A minibinder for a type I restriction modification specificity protein

The chemical problem at this site is to cover a strip of nonpolar helix side chains and a proline-rich loop while accommodating the polar and charged groups beside them. The target is a type I restriction modification DNA specificity domain-containing protein from Campylobacterales, and the binder is a helical protein of 82 residues. Every structure here, and every gain or loss in binding, is a computational estimate rather than a measurement.

Target sequence: MCKRIMKHETNESGGIPFYKIGTFGGKADSYISQDLYENYKAKYPYPKQGQILISAAGTLGKSIIFNGEDSYFQDSNIVWIDNNQNKALDRFLYLLYINVIDWRRAGTKGGIIERLYNNNIKAIKIPLPPLEAQEKIVQAIERIELTINAAKERKEILQSKISSYIKNALC

Starting binder sequence: VLDFDDDDDDDPDEAVVRRAAKIYVLALAIKKDGDIPSEELIKAVKKFIRYLVRNGMRDEAEDIIDLFDDEVAEYFRNILNQ

Let's talk about Val17→Thr + Leu67→Ile, which is predicted to hurt binding relative to the starting design. On the binder's first helix, threonine rests against target Glu145 just as valine does, while position 67, on the third helix, has no lasting target contact either way. The contacts do not explain the loss.

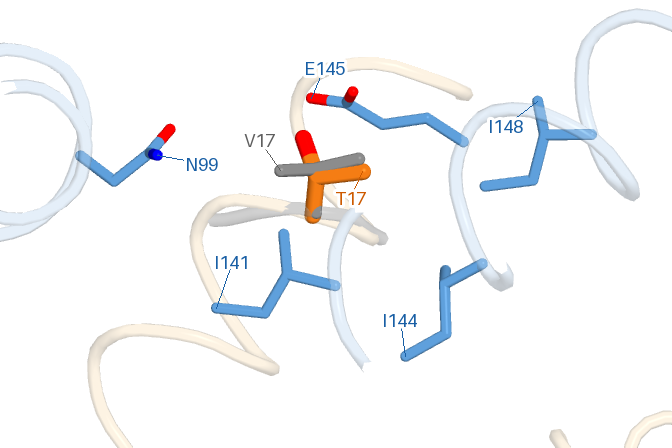
Val17→Thr, with the old side chain gray, the new one orange, and target residues including Ile141, Glu145 and Ile148 blue. Each close-up shows one of several predicted models, with close polar atoms joined by dashes; the text goes by what most predictions agree on, which may be fewer bonds.

I'd call Val17→Thr + Leu28→Ala + Leu67→Ile a predicted step down from the starting design. Binder Thr17 now hydrogen-bonds to target Glu145. Farther along the first helix, Leu28 reaches target Pro127, Pro129 and Ile137, whereas alanine keeps only Pro129. Binder Tyr24 and Ala29 pick up target Ala140 and Pro127, respectively, but evidently the new contacts do not compensate.

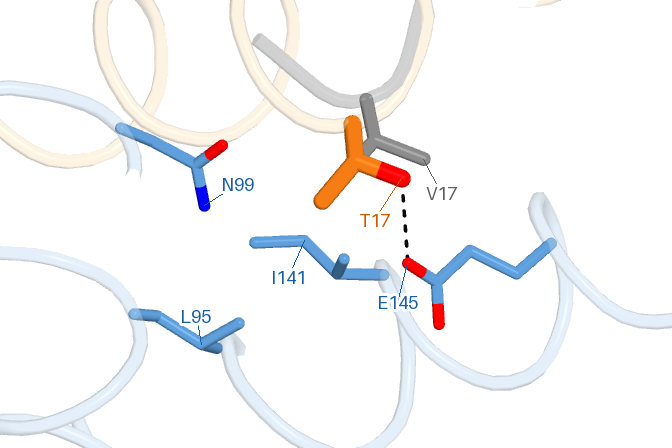
Val17→Thr beside target Leu95, Asn99, Ile141 and Glu145.

The Ala21→Leu + Glu60→Arg variant is predicted to bind far worse. In the binder's first helix, position 21 trades target Asn99 for Leu95, Leu96, Val100 and Ile141. In the third, Glu60 gives up its salt bridge to target Arg143, and the arginine sits close to that like charge, although it hydrogen-bonds to target Thr147. Repulsion is a plausible cause, but the bulkier leucine may contribute.

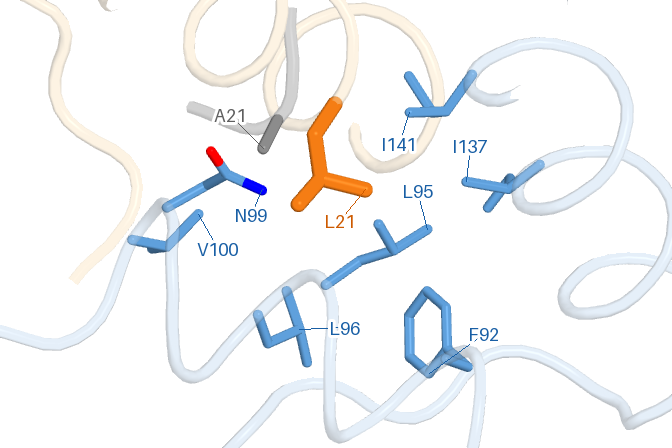
Ala21→Leu among target Leu95, Leu96, Asn99, Val100 and Ile141.

For Lys22→Tyr + Glu60→Ser, the expected outcome is a much looser binder than the best design so far, still the starting one. Binder Lys22, on the first helix, only grazes target Asn99 and Val100, while Glu60 pairs with target Arg143 and lies against Ile144. Serine cannot supply that charge pair, which may matter, but the variant cannot be placed reliably enough to read new contacts.

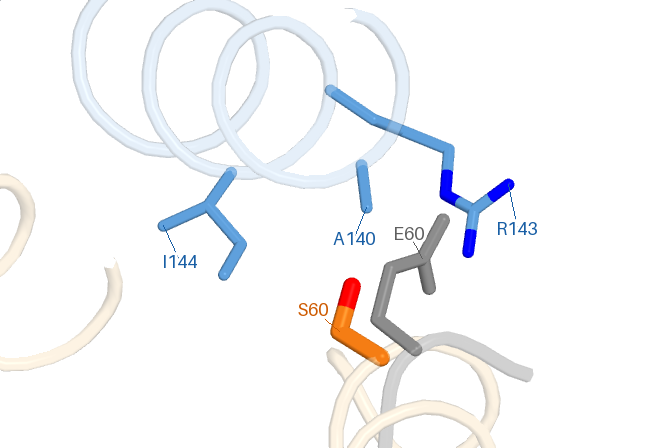
Glu60→Ser near target Ala140, Arg143 and Ile144.

Consider Tyr24→Ile + Met57→Lys, which severely hurts predicted binding. Binder Tyr24, on the first helix, covers target Ile137 and Ile141, and Met57, in a binder loop, lies across target Ile144, Thr147 and Ile148. No dependable complex emerges after the change. Removing the ring or bringing a charge to these nonpolar residues could each be responsible.

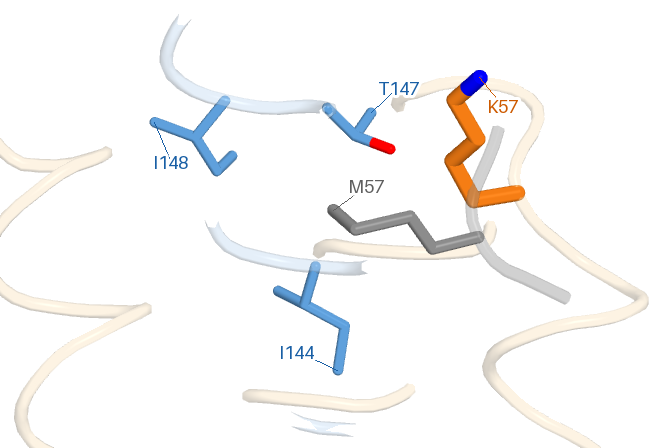
Met57→Lys beside target Ile144, Thr147 and Ile148.

I'd call Val16→Leu + Tyr24→Lys + Val25→Ala a large loss in modelled binding. Before the change, binder Val16 meets target Ile144 and Ile148, and binder Val25 meets target Val100 and Pro127. With Tyr24 also replaced, much of the first helix's nonpolar face is reshaped, which may be why its position on the target becomes uncertain.

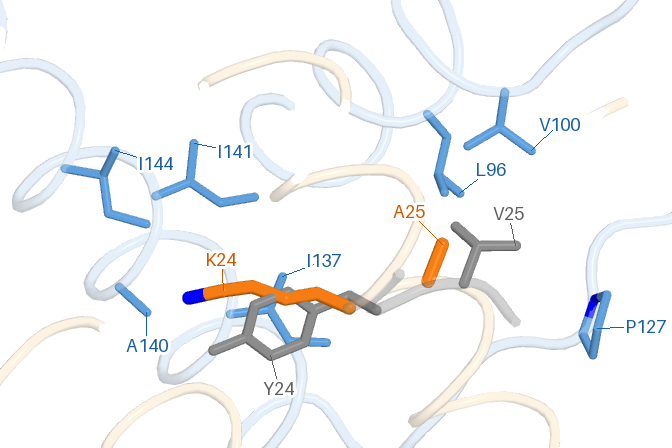
Tyr24→Lys + Val25→Ala with target Val100, Pro127, Ile137 and Ile141.

The Leu28→Ala + Ala29→Met variant is predicted to bind better. Binder Ala28 again keeps only target Pro129. Next door, where Ala29 hardly reaches target Pro127, methionine extends along Pro127, Leu128 and Pro129 of the target loop. Elsewhere, binder Ala21, Lys22 and Tyr24 gain target Ile141, Val100 and Ala140, respectively, while binder Leu52 and Met57 leave target Ile144 and binder Val25 leaves target Val100.

A flexible, nonpolar side chain plausibly suits the proline rings. Since Leu28→Ala also appears in an earlier, poorer variant, the benefit may come from methionine or from the pairing. Both replacements are carried forward in the best design so far.

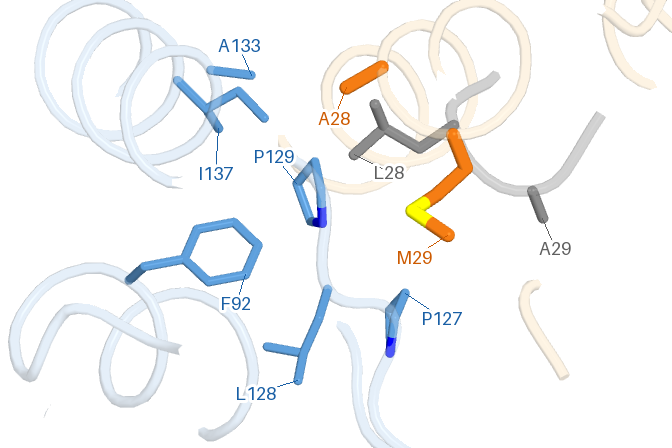
Leu28→Ala + Ala29→Met with target Pro127, Leu128, Pro129 and Ile137.

For Asp13→Val + Met29→Val, the computed outcome is much looser binding than the best design so far. On the binder's first helix, Asp13 loses a salt bridge to target Lys152, although valine adds contacts with target Glu145 and Asn149. The shorter Val29 retains only Pro127 of the target loop, and the whole binder shifts. Either the lost charge pair or the reduced reach could account for the result.

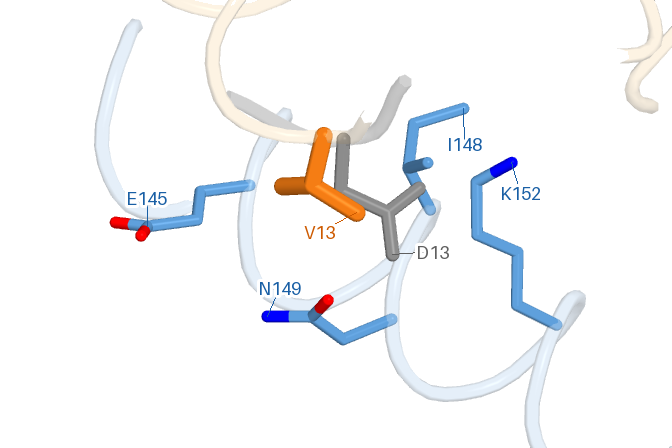
Asp13→Val near target Glu145, Ile148, Asn149 and Lys152, with the old binder laid onto the new pose.

Let's turn to Arg18→Met + Glu60→Met, which is expected to hurt binding badly. In the best design so far, Arg18 on the first helix leans on target Asn99, and binder Glu60 now hydrogen-bonds to target Thr147 while touching Ile144. Methionine may be a poor partner for these polar sites, but there is no trustworthy arrangement in which to check.

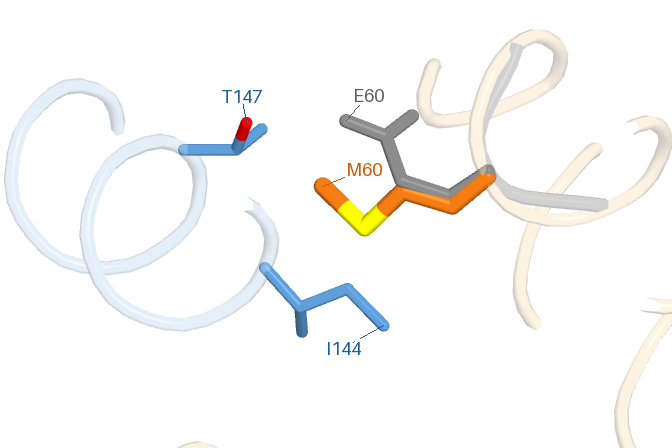
Glu60→Met near target Ile144 and Thr147, with the variant laid onto the earlier design's pose.

I'd call Leu2→Phe + Met57→Ile + Glu60→Ala a setback for predicted binding. Position 2, in the binder's opening loop, keeps target Val100. Binder Ile57 holds target Thr147 but loses Ile148, and binder Ala60 keeps target Ile144 but loses the Thr147 hydrogen bond. Shorter reach toward this target helix is a reasonable explanation.

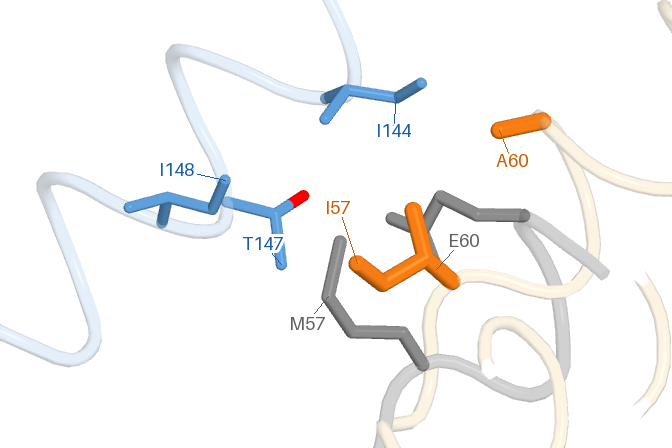
Met57→Ile + Glu60→Ala beside target Ile144, Thr147 and Ile148.

The Leu2→Phe + Asp11→Glu + Val17→Phe variant is computed to bind far worse. Beforehand, binder Leu2 touches target Val100, the binder's loop residue Asp11 skims target Lys152, and binder Val17 meets target Glu145. A ring at position 17 might crowd the interface, though the new complex is too uncertain to show it.

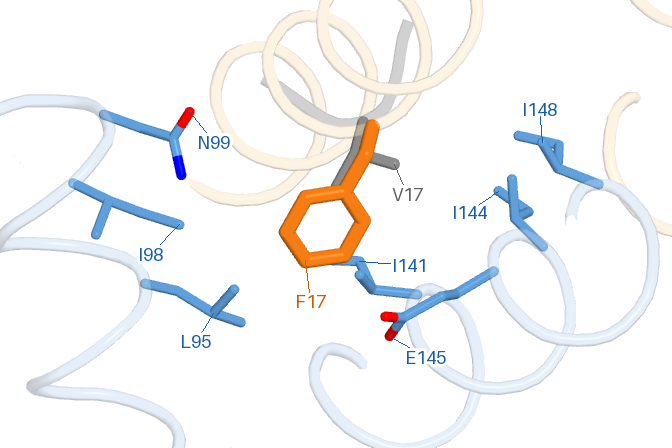
Val17→Phe among target Asn99, Ile141, Glu145 and Ile148.

For Tyr24→Lys + Val25→Thr + Met29→Phe, the prediction is a far looser binder. Binder Tyr24 had covered target Ile137, Ala140 and Ile141, binder Val25 had met target Phe92 and Pro127, and binder Met29 had followed the target loop. No clear binding geometry remains. Added charge and polarity probably suit this nonpolar patch poorly, and a rigid ring may not substitute for methionine.

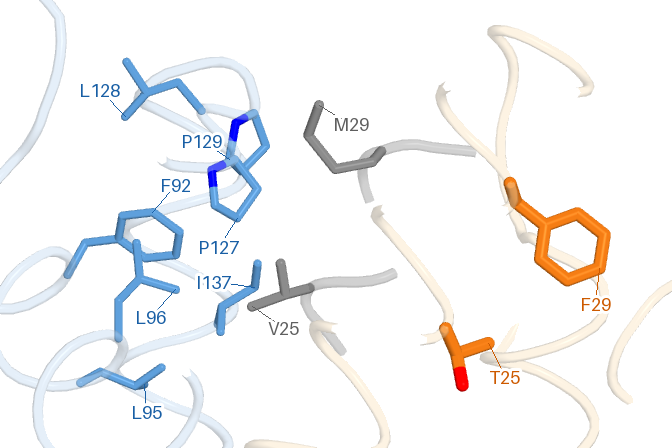
Val25→Thr + Met29→Phe near target Phe92, Pro127, Leu128 and Pro129, with the variant laid onto the earlier design's pose.

Take Val16→Met + Arg18→Ile + Val25→Leu, which sharply weakens modelled binding. The original binder residues touch target Ile148, Asn99 and the Phe92 and Pro127 pair, respectively, and their successors cannot be located with confidence. All the new side chains are nonpolar, suggesting that shape matters as well as hydrophobicity.

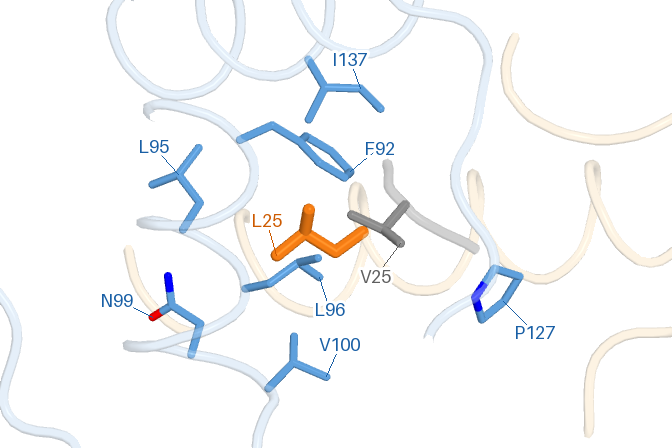
Val25→Leu among target Phe92, Leu96, Val100 and Pro127.

I'd call Ala21→Thr + Asp35→Arg + Asn78→Lys a win for predicted binding. Binder Thr21 stays against target Asn99 and gives up Ile141. Binder Leu2 gains target Pro127, while binder Lys22 leaves target Val100. Positions 35, in a binder loop, and 78, in the fourth helix, make no persistent target contact before or after, though their replacements make the binder less negative. A small polar side chain may suit the neighbouring asparagine, but the contacts offer no clear explanation and no replacement is isolated. All three are carried forward in the best design so far.

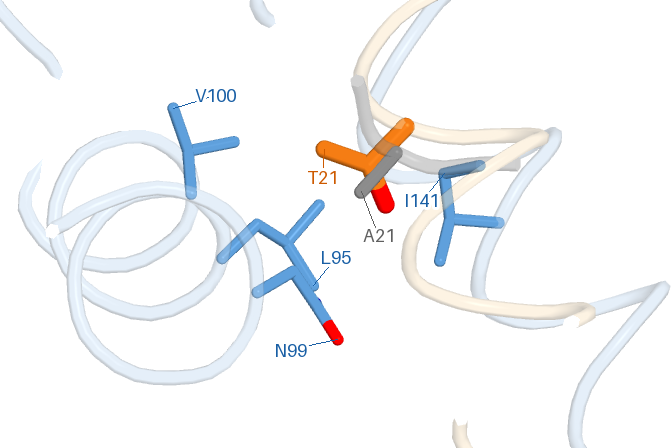
Ala21→Thr beside target Leu95, Asn99, Val100 and Ile141.

The Arg18→Val + Leu67→Ile variant is expected to bind worse than that design. Binder Val18 still touches target Asn99, and position 67 still has no steady target partner. Binder Leu2 loses target Pro127, so the cost may be indirect.

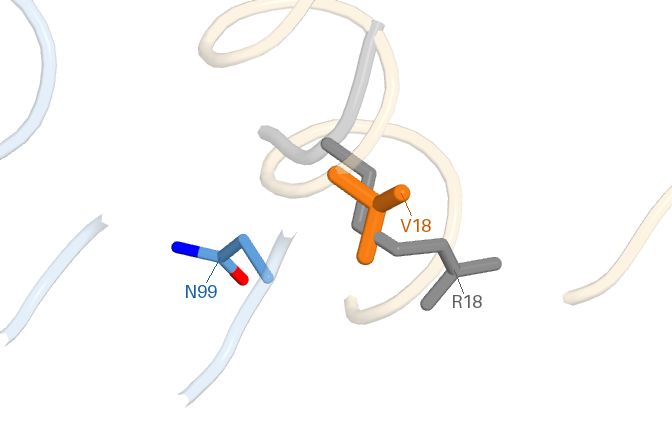
Arg18→Val beside target Asn99.

For Val17→Thr + Ile42→Glu, the modelled outcome is looser binding than the best design so far. Binder Thr17 keeps target Glu145, and position 42, in the second helix, has no regular target contact in either form. Binder Lys32, however, loses its hydrogen bond to the backbone of target Leu128 and its contact with Pro130, which may explain the decline.

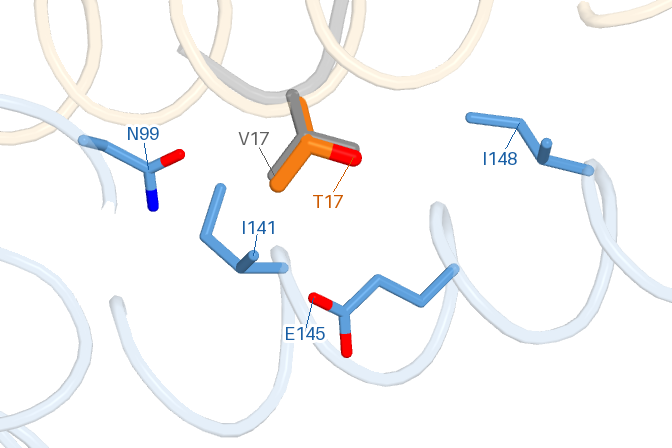
Val17→Thr near target Asn99, Ile141, Glu145 and Ile148.

The best design overall carries Ala21→Thr + Leu28→Ala + Ala29→Met + Asp35→Arg + Asn78→Lys. It is predicted to bind far better than the starting design, and its interface is modelled with confidence.

Final binder sequence: VLDFDDDDDDDPDEAVVRRATKIYVLAAMIKKDGRIPSEELIKAVKKFIRYLVRNGMRDEAEDIIDLFDDEVAEYFRKILNQ

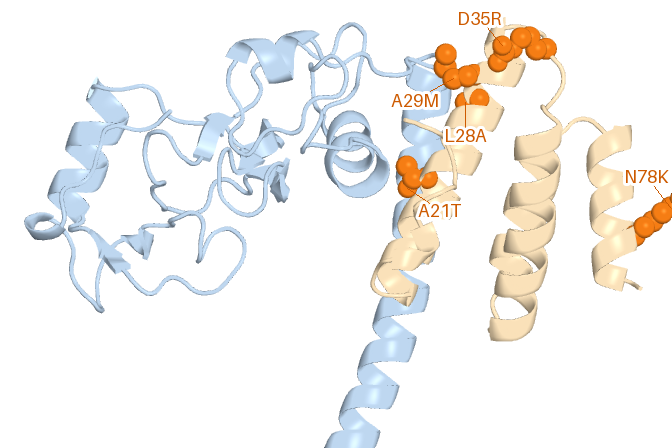
The whole final complex, with the target pale blue, the binder pale orange, and side chains that differ from the start as orange spheres.

The predictions favor a binder whose first helix carries most of the interface. Its Tyr24 covers target Ile137, Ala140 and Ile141, and compact valines at 16, 17 and 25 meet target Ile148, Glu145 and the Phe92 and Pro127 pair. Along the target's proline loop, they favor a small residue at binder position 28, a long, flexible nonpolar one at 29, and Lys32 to hydrogen-bond with the backbone. Binder Arg18 and a small residue at 21 face target Asn99, binder Leu2 covers target Val100, and binder Met57 and Glu60 reach target Thr147, the glutamate with a hydrogen bond.

Because every variant combines replacements, the cautions are inferences. The predictions disfavor losing the ring at binder position 24, placing positive charge at 24, 57 or 60, and changing the size or polarity of the interface valines. They also weigh against exchanging Met29 for valine or phenylalanine, and against stripping the charged side chains from binder positions 13, 18 and 60.